Engineer: A glutamate sits beside a patch of greasy side chains on our target, an Rrf2 family transcriptional regulator from a Flavobacteriales bacterium. The binder is a nanobody, numbered sequentially along its chain.

Target: MFSKTCEYAFRATVVVATASAKGGRLTLGDIAEQTAAPTAFTAKVLQDLVRAGILTSRRGPNGGFDLPPKVARTVNLRMIMEAIGDVDMDTACVMGLKECRASEPCPLHHEFIQMKNELARVLDNTYVHGLVDALNNGTTHLKR

Starting nanobody: EVQLVESGGGLVQAGGSLRLSCVASGISLSLLNMAWYRQPPGNERDWVATIVLVLILYADSVKGRFTVSRDNAKNTLYLQMNSLEPEDTATYYCWDNVRGIWGQGTLVTVSS

Modelled complex:
Amino acid sequence: MFSKTCEYAFRATVVVATASAKGGRLTLGDIAEQTAAPTAFTAKVLQDLVRAGILTSRRGPNGGFDLPPKVARTVNLRMIMEAIGDVDMDTACVMGLKECRASEPCPLHHEFIQMKNELARVLDNTYVHGLVDALNNGTTHLKR
Amino acid sequence: EVQLVESGGGLVQAGGSLRLSCVASGISLSLLNMAWYRQPPGNERDWVATIVLVLILYADSVKGRFTVSRDNAKNTLYLQMNSLEPEDTATYYCWDNVRGIWGQGTLVTVSS
Repeated sequence: MFSKTCEYAFRATVVVATASAKGGRLTLGDIAEQTAAPTAFTAKVLQDLVRAGILTSRRGPNGGFDLPPKVARTVNLRMIMEAIGDVDMDTACVMGLKECRASEPCPLHHEFIQMKNELARVLDNTYVHGLVDALNNGTTHLKR
Repeated sequence: EVQLVESGGGLVQAGGSLRLSCVASGISLSLLNMAWYRQPPGNERDWVATIVLVLILYADSVKGRFTVSRDNAKNTLYLQMNSLEPEDTATYYCWDNVRGIWGQGTLVTVSS
């Protein structure tokens, strides 16, 4: 469904944001280690996230990457996905069938449309601050 | 029309394992944003784990012992619970965050 780069971008953003909630910054090496990924791949993803304004980068001995808390309230998963490149689901067909179109729907066309709509809702409504709050045991016991 | 049904609860000794299932019925859901919660006797519901898209997040109290997985073809969410402790005794619920729906729960009792 998502590219490996996109899956990684989600994880890396949450890792950086969690450190930022505690007032910290992470170096490239820290992030690559915590996410178990090659340094070169990590650097490319982080560059895309900085270019998109999702992460902030500082140089120097106390430098690193952070995600300002105010930004974490405004960044959803769609913004992260777009920062590293969209996956176009409109032309894909579930289960490896040929191209699905509304004019010539495959057997799974309606289920595919429902899945795309649900995916869009999750992408648009899942914010980084909410994921960090869940990890820091910040969720209330009766909510949800 | 849409329901979540948990199963797999029961009595188990400390150190043991159980696998819970949460089956979605009514329509085929992609299970994109789901969670497990638990309610210990006499207490509030506590968050256990969340699966949102490809992200899986765990409460510190269960990290390393519990594993969430998803089988979209079967519309089923799983919670594999290992190294169970008496403190894990609770009714376990699955939660569909997209639809705002709780399951009815399955009781897990861990004896010492």

Analyst: That is the target's helical Glu118, next to Leu119 and Val122. All structures and outcomes here are computed estimates, not measurements.

Engineer: The first trial edits the binder's CDR2 loop: isoleucine in place of Val52 and alanine in place of Leu57. What happens?

Analyst: It is predicted to bind worse. Originally Val52 rests on the target's Thr126, and Leu57 on its Leu131 and Leu135. The variant has no reliable placement; alanine may be too short to cover those leucines.

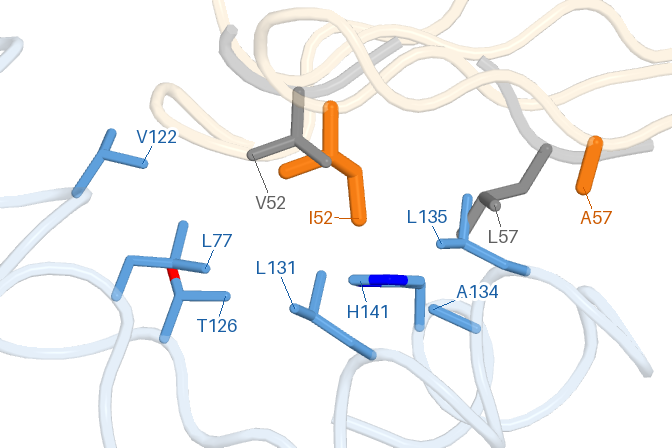
Isoleucine 52 and alanine 57 near target Thr126, Leu131 and Leu135, with old side chains gray, new ones orange and target residues blue. Throughout, dashed lines are the polar contacts of just the one model drawn; the discussion ignores those that don't recur across predictions.

Engineer: In CDR1, valine in place of Ser28 and lysine in place of Ser30?

Analyst: Predicted binding hardly changes. Position 28 only grazes the target's Gln114 either way, while position 30 still brushes its Glu118 but leaves Met115. The starting design stays.

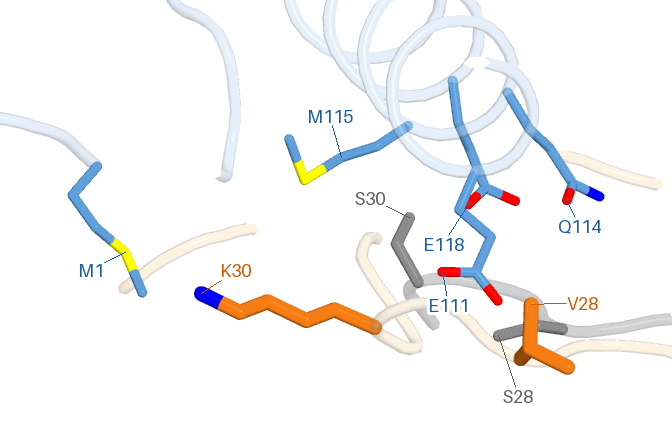
Valine 28 and lysine 30 near target Gln114, Met115 and Glu118.

Engineer: Glutamate in place of CDR1's Asn33, leucine in place of Val52 and methionine in place of Leu55?

Analyst: These are predicted to destabilize the complex. Asn33 lies against the target's Val122 and Leu55 against its Arg11, but the variant's position is uncertain. A charge beside greasy Val122 could be costly.

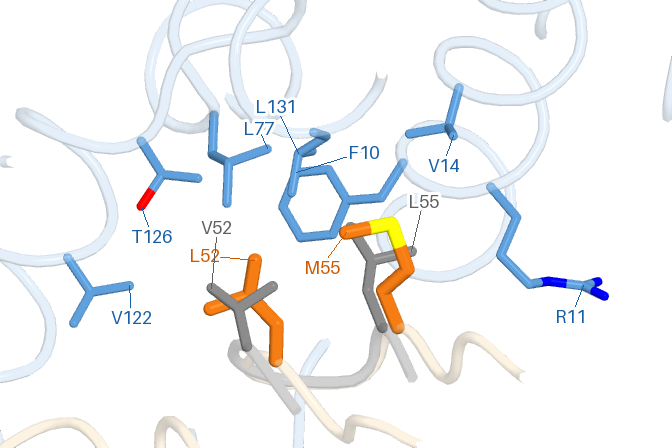
Leucine 52 and methionine 55 near target Thr126 and Arg11.

Engineer: Threonine in place of Leu29, lysine in place of Ser30 and threonine in place of Ile56?

Analyst: The trio is predicted to bind worse, without settling into a dependable pose. The old residues at most skim the target, so their contacts don't explain it.

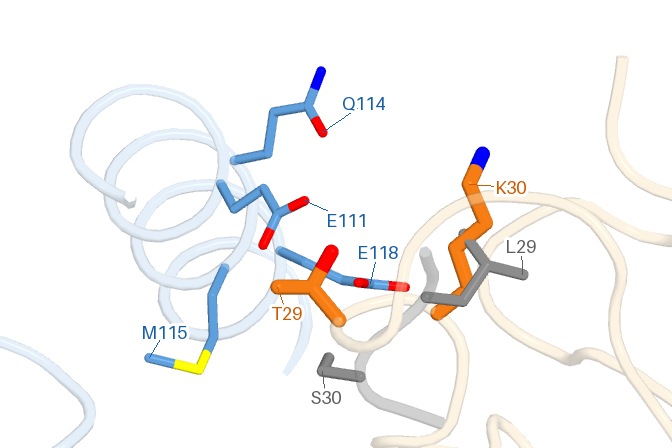
Threonine 29 and lysine 30, overlaid on the earlier pose, near target Met115 and Glu118.

Engineer: Tyrosine in place of Val52 and isoleucine in place of Val54?

Analyst: Again the design is predicted to bind worse. The valines meet the target's Thr126 and Glu7. Larger side chains might crowd those spots, though no trustworthy pose shows it.

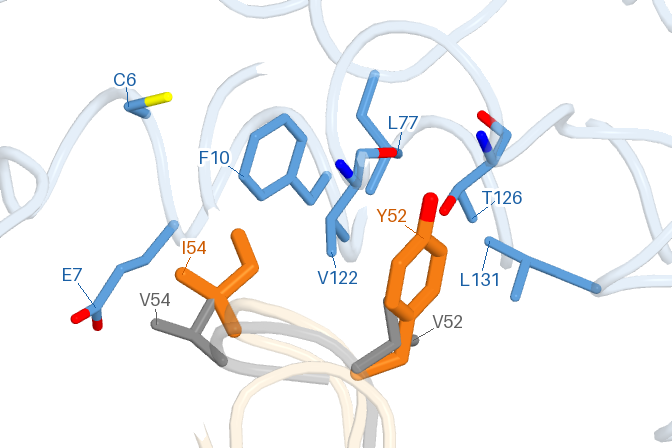
Tyrosine 52 and isoleucine 54, overlaid on the earlier pose, near target Thr126 and Glu7.

Engineer: Threonine in place of Val54 and isoleucine in place of Leu57?

Analyst: That pair is predicted to destabilize the complex, leaving its arrangement unclear. Sizes barely change, so polarity against the target's Glu7 or branching against its Leu131 and Leu135 may matter.

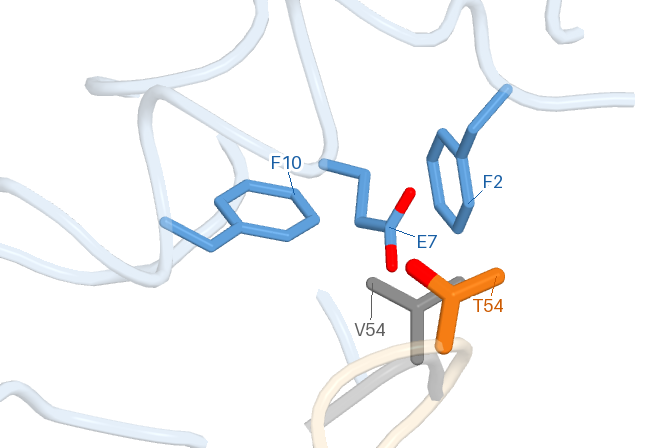
Threonine 54 near target Phe2, Glu7 and Phe10.

Engineer: Arginine in place of Asn33 and, in CDR3, lysine in place of Val98?

Analyst: This is predicted to bind far worse, with no convincing pose. Both original residues lie by the target's Val122, a nonpolar neighbor that probably suits neither charge.

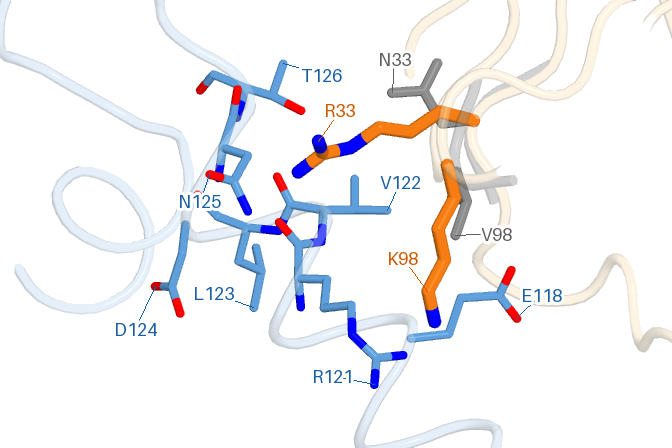
Arginine 33 and lysine 98, overlaid on the earlier pose, near target Glu118, Arg121 and Val122.

Engineer: Leucine in place of Val52 and serine in place of Val54?

Analyst: It is predicted to bind worse. Whether contact with the target's Thr126 and Glu7 survives is unresolved. Either valine could be responsible, and the starting design remains the best design so far.

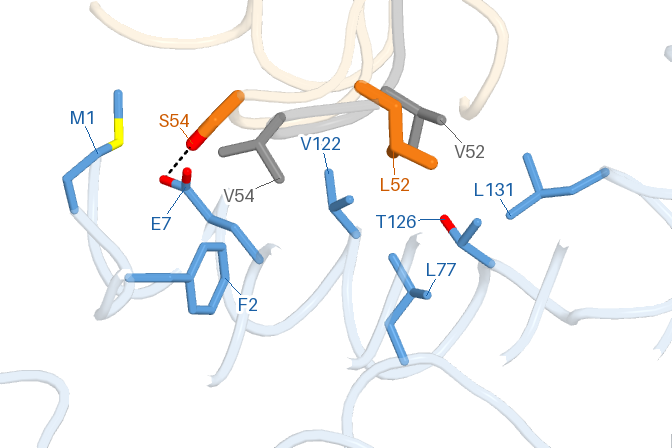
Leucine 52 and serine 54 near target Thr126 and Glu7.

Engineer: Tryptophan in place of Leu32 and tyrosine in place of Asn33, both in CDR1?

Analyst: Together they are predicted to stabilize the complex, and both carry forward. Trp32 keeps leucine's contacts with the target's Glu118, Leu119 and Val122, adds Met1, and hydrogen-bonds to Met115's backbone. Tyr33 stays on Val122 and reaches Thr126, which the binder's Val52 leaves. Broad rings plausibly cover this greasy patch more fully while offering polar groups at its edge.

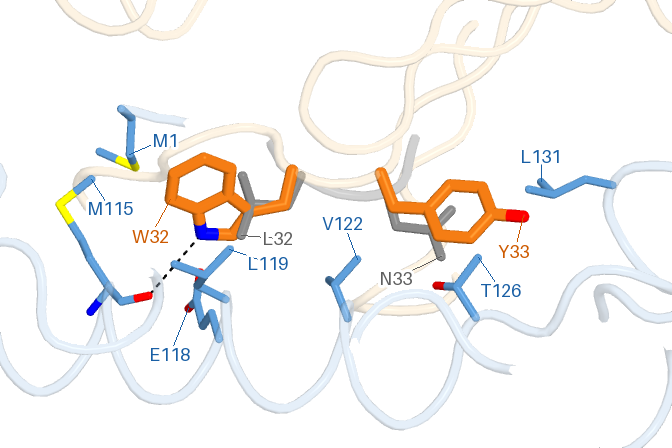
Tryptophan 32 and tyrosine 33 near target Met1, Glu118, Val122 and Thr126.

Engineer: On that design, threonine in place of Leu29, lysine in place of Ser30 and isoleucine in place of Tyr58?

Analyst: This is predicted to bind better and becomes the best design so far. Where leucine only skimmed the target's Glu118, Thr29 hydrogen-bonds to it and nestles against Gln114 and Met115. Trp32 switches its hydrogen bond to Glu118 too, while Lys30 and Ile58 make only glancing contact. Those bonds may help, but the same edits at 29 and 30 appeared in an earlier setback, so context seems to matter.

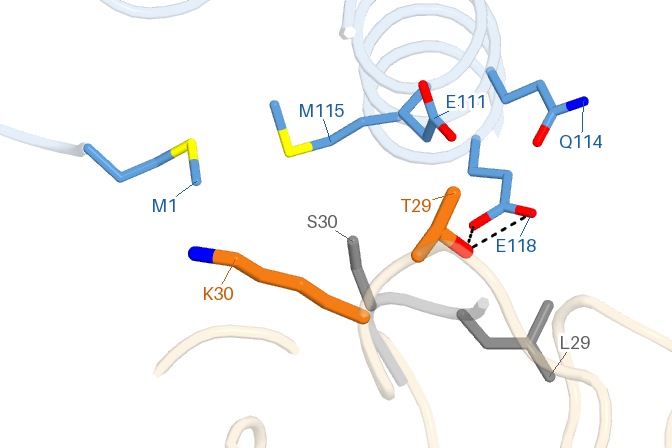
Threonine 29 and lysine 30 near target Gln114, Met115 and Glu118.

Engineer: Lysine in place of Tyr33 and phenylalanine in place of CDR2's Leu53?

Analyst: They are predicted to destabilize the complex greatly, and no clear pose emerges. Tyr33 covers the target's Val122, Thr126 and Leu142; Leu53 sits among its Phe2, Phe10, Leu77 and Val122. Charge at 33 or bulk at 53 could spoil that fit.

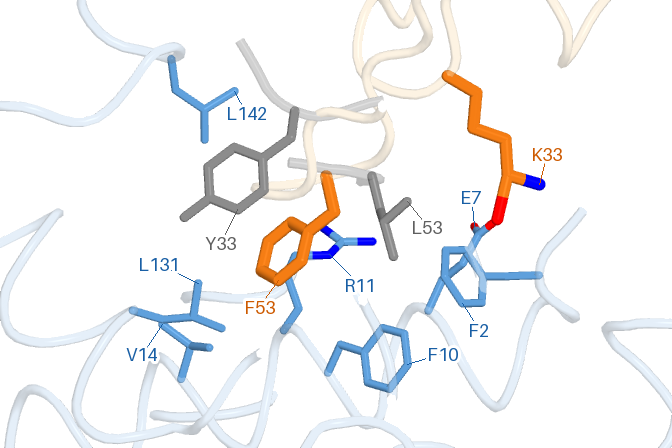
Lysine 33 and phenylalanine 53 near target Phe2, Phe10 and Leu142.

Engineer: Threonine in place of Ser28 and, in CDR3, aspartate in place of Gly100?

Analyst: The result is predicted to bind better, so both edits stay. Threonine retains the hydrogen bond serine now makes to the target's Gln114, and position 100 has no lasting contact either way. The contacts don't account for the gain.

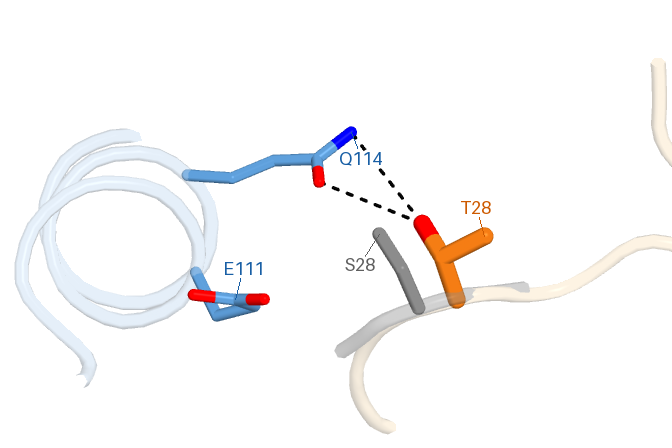
Threonine 28 near target Glu111 and Gln114.

Engineer: Glutamate in place of Trp32 and isoleucine in place of Leu53?

Analyst: It is predicted to bind far worse. The nanobody sits differently, losing tryptophan's broad contact and hydrogen bond. Glu32 ends up near the target's Glu7, where like charges probably repel. Ile53 keeps the target's Phe2 but trades Leu119 and Val122 for Glu7.

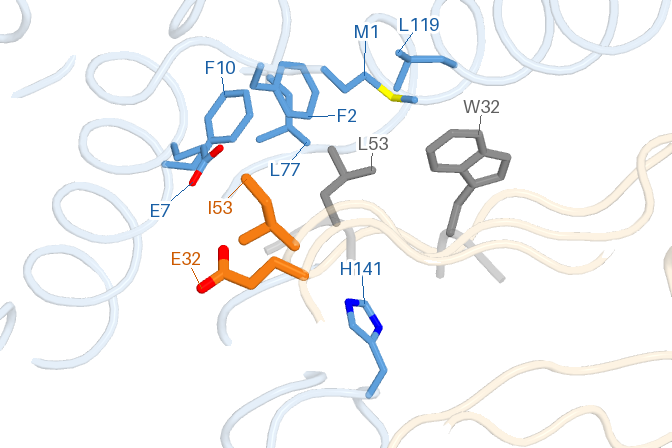
Glutamate 32 and isoleucine 53 near target Phe2, Glu7 and Leu119.

Engineer: Phenylalanine in place of Leu53 and asparagine in place of Leu57?

Analyst: These are predicted to destabilize the complex severely. The pose shifts, with Phe53 keeping leucine's partners and adding the target's Leu77. Asn57 stays on the target's Leu135 and hydrogen-bonds to its backbone but loses Leu131, perhaps a poor trade on a greasy surface.

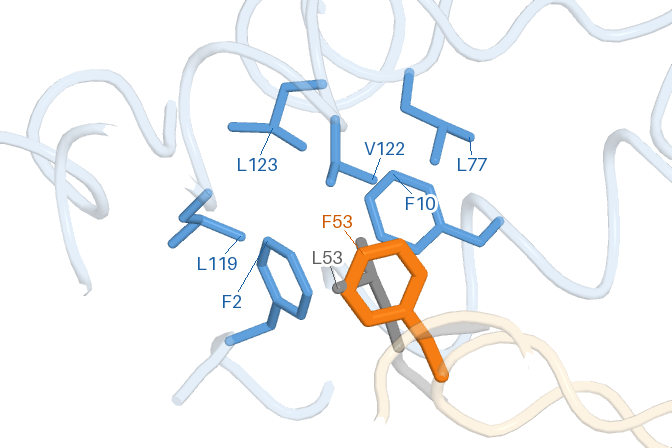
Phenylalanine 53 near target Phe2, Leu77, Leu119 and Val122.

Engineer: Isoleucine in place of Leu57 and lysine in place of CDR3's Arg99?

Analyst: The variant is predicted to bind much worse. Position 57 keeps both target leucines, and 99 keeps its salt bridge to the target's Glu118. Trp32 loses its hydrogen bond to that glutamate, but the contacts hardly explain so large a drop.

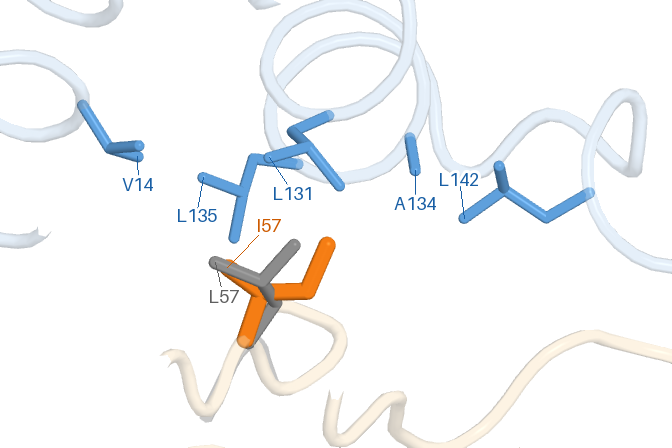
Isoleucine 57 near target Leu131 and Leu135.

Engineer: Lysine in place of Thr28 and phenylalanine in place of Leu57?

Analyst: This too is predicted to bind far worse. Lys28 forfeits the hydrogen bond to the target's Gln114 and merely brushes Glu111. Phe57 adds the target's Val14, but the binder's Leu55 loses that contact and its Trp47 loses Leu135, suggesting the ring displaces neighbors.

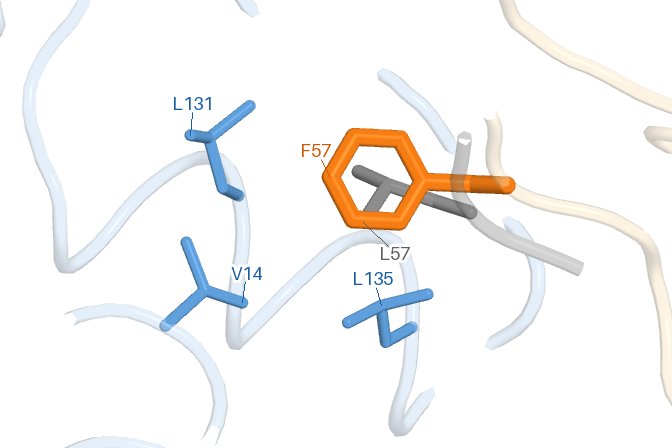
Phenylalanine 57 near target Val14, Leu131 and Leu135.

Engineer: Which design is best overall?

Analyst: The one carrying Thr28, Thr29, Lys30, Trp32, Tyr33, Ile58 and Asp100. It is predicted to bind far better than the start, with a confidently modelled interface.

Final nanobody: EVQLVESGGGLVQAGGSLRLSCVASGITTKLWYMAWYRQPPGNERDWVATIVLVLILIADSVKGRFTVSRDNAKNTLYLQMNSLEPEDTATYYCWDNVRDIWGQGTLVTVSS

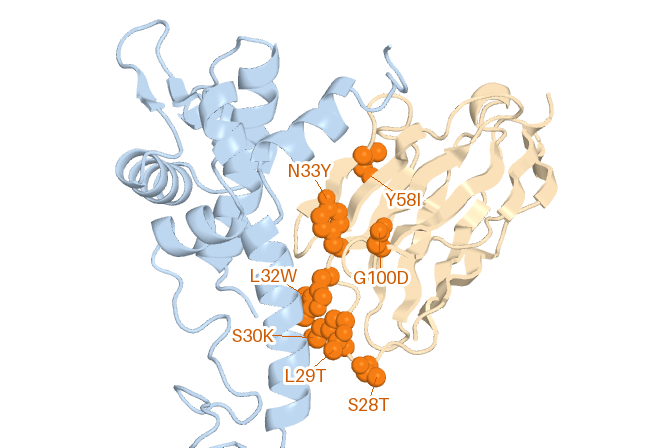
The final complex, target pale blue and binder pale orange, with side chains that differ from the start as orange spheres.

Engineer: What does this target want from a binder?

Analyst: The predictions favor aromatics at binder positions 32 and 33, covering the target's Met1, Met115, Leu119, Val122 and Thr126. They favor polar partners for the target's Glu118, supplied by Thr29, Trp32 and Arg99, and a small hydroxyl side chain at 28 for its Gln114.

In CDR2, they favor keeping valines at 52 and 54 and leucines at 53, 55 and 57, with Leu53 against the target's Phe2, Leu119 and Val122 and Leu57 against its Leu131 and Leu135. They argue against charges at 32 or 33 and against reshaping those CDR2 residues, even conservatively. Since edits always came in groups, each single-position preference remains an inference.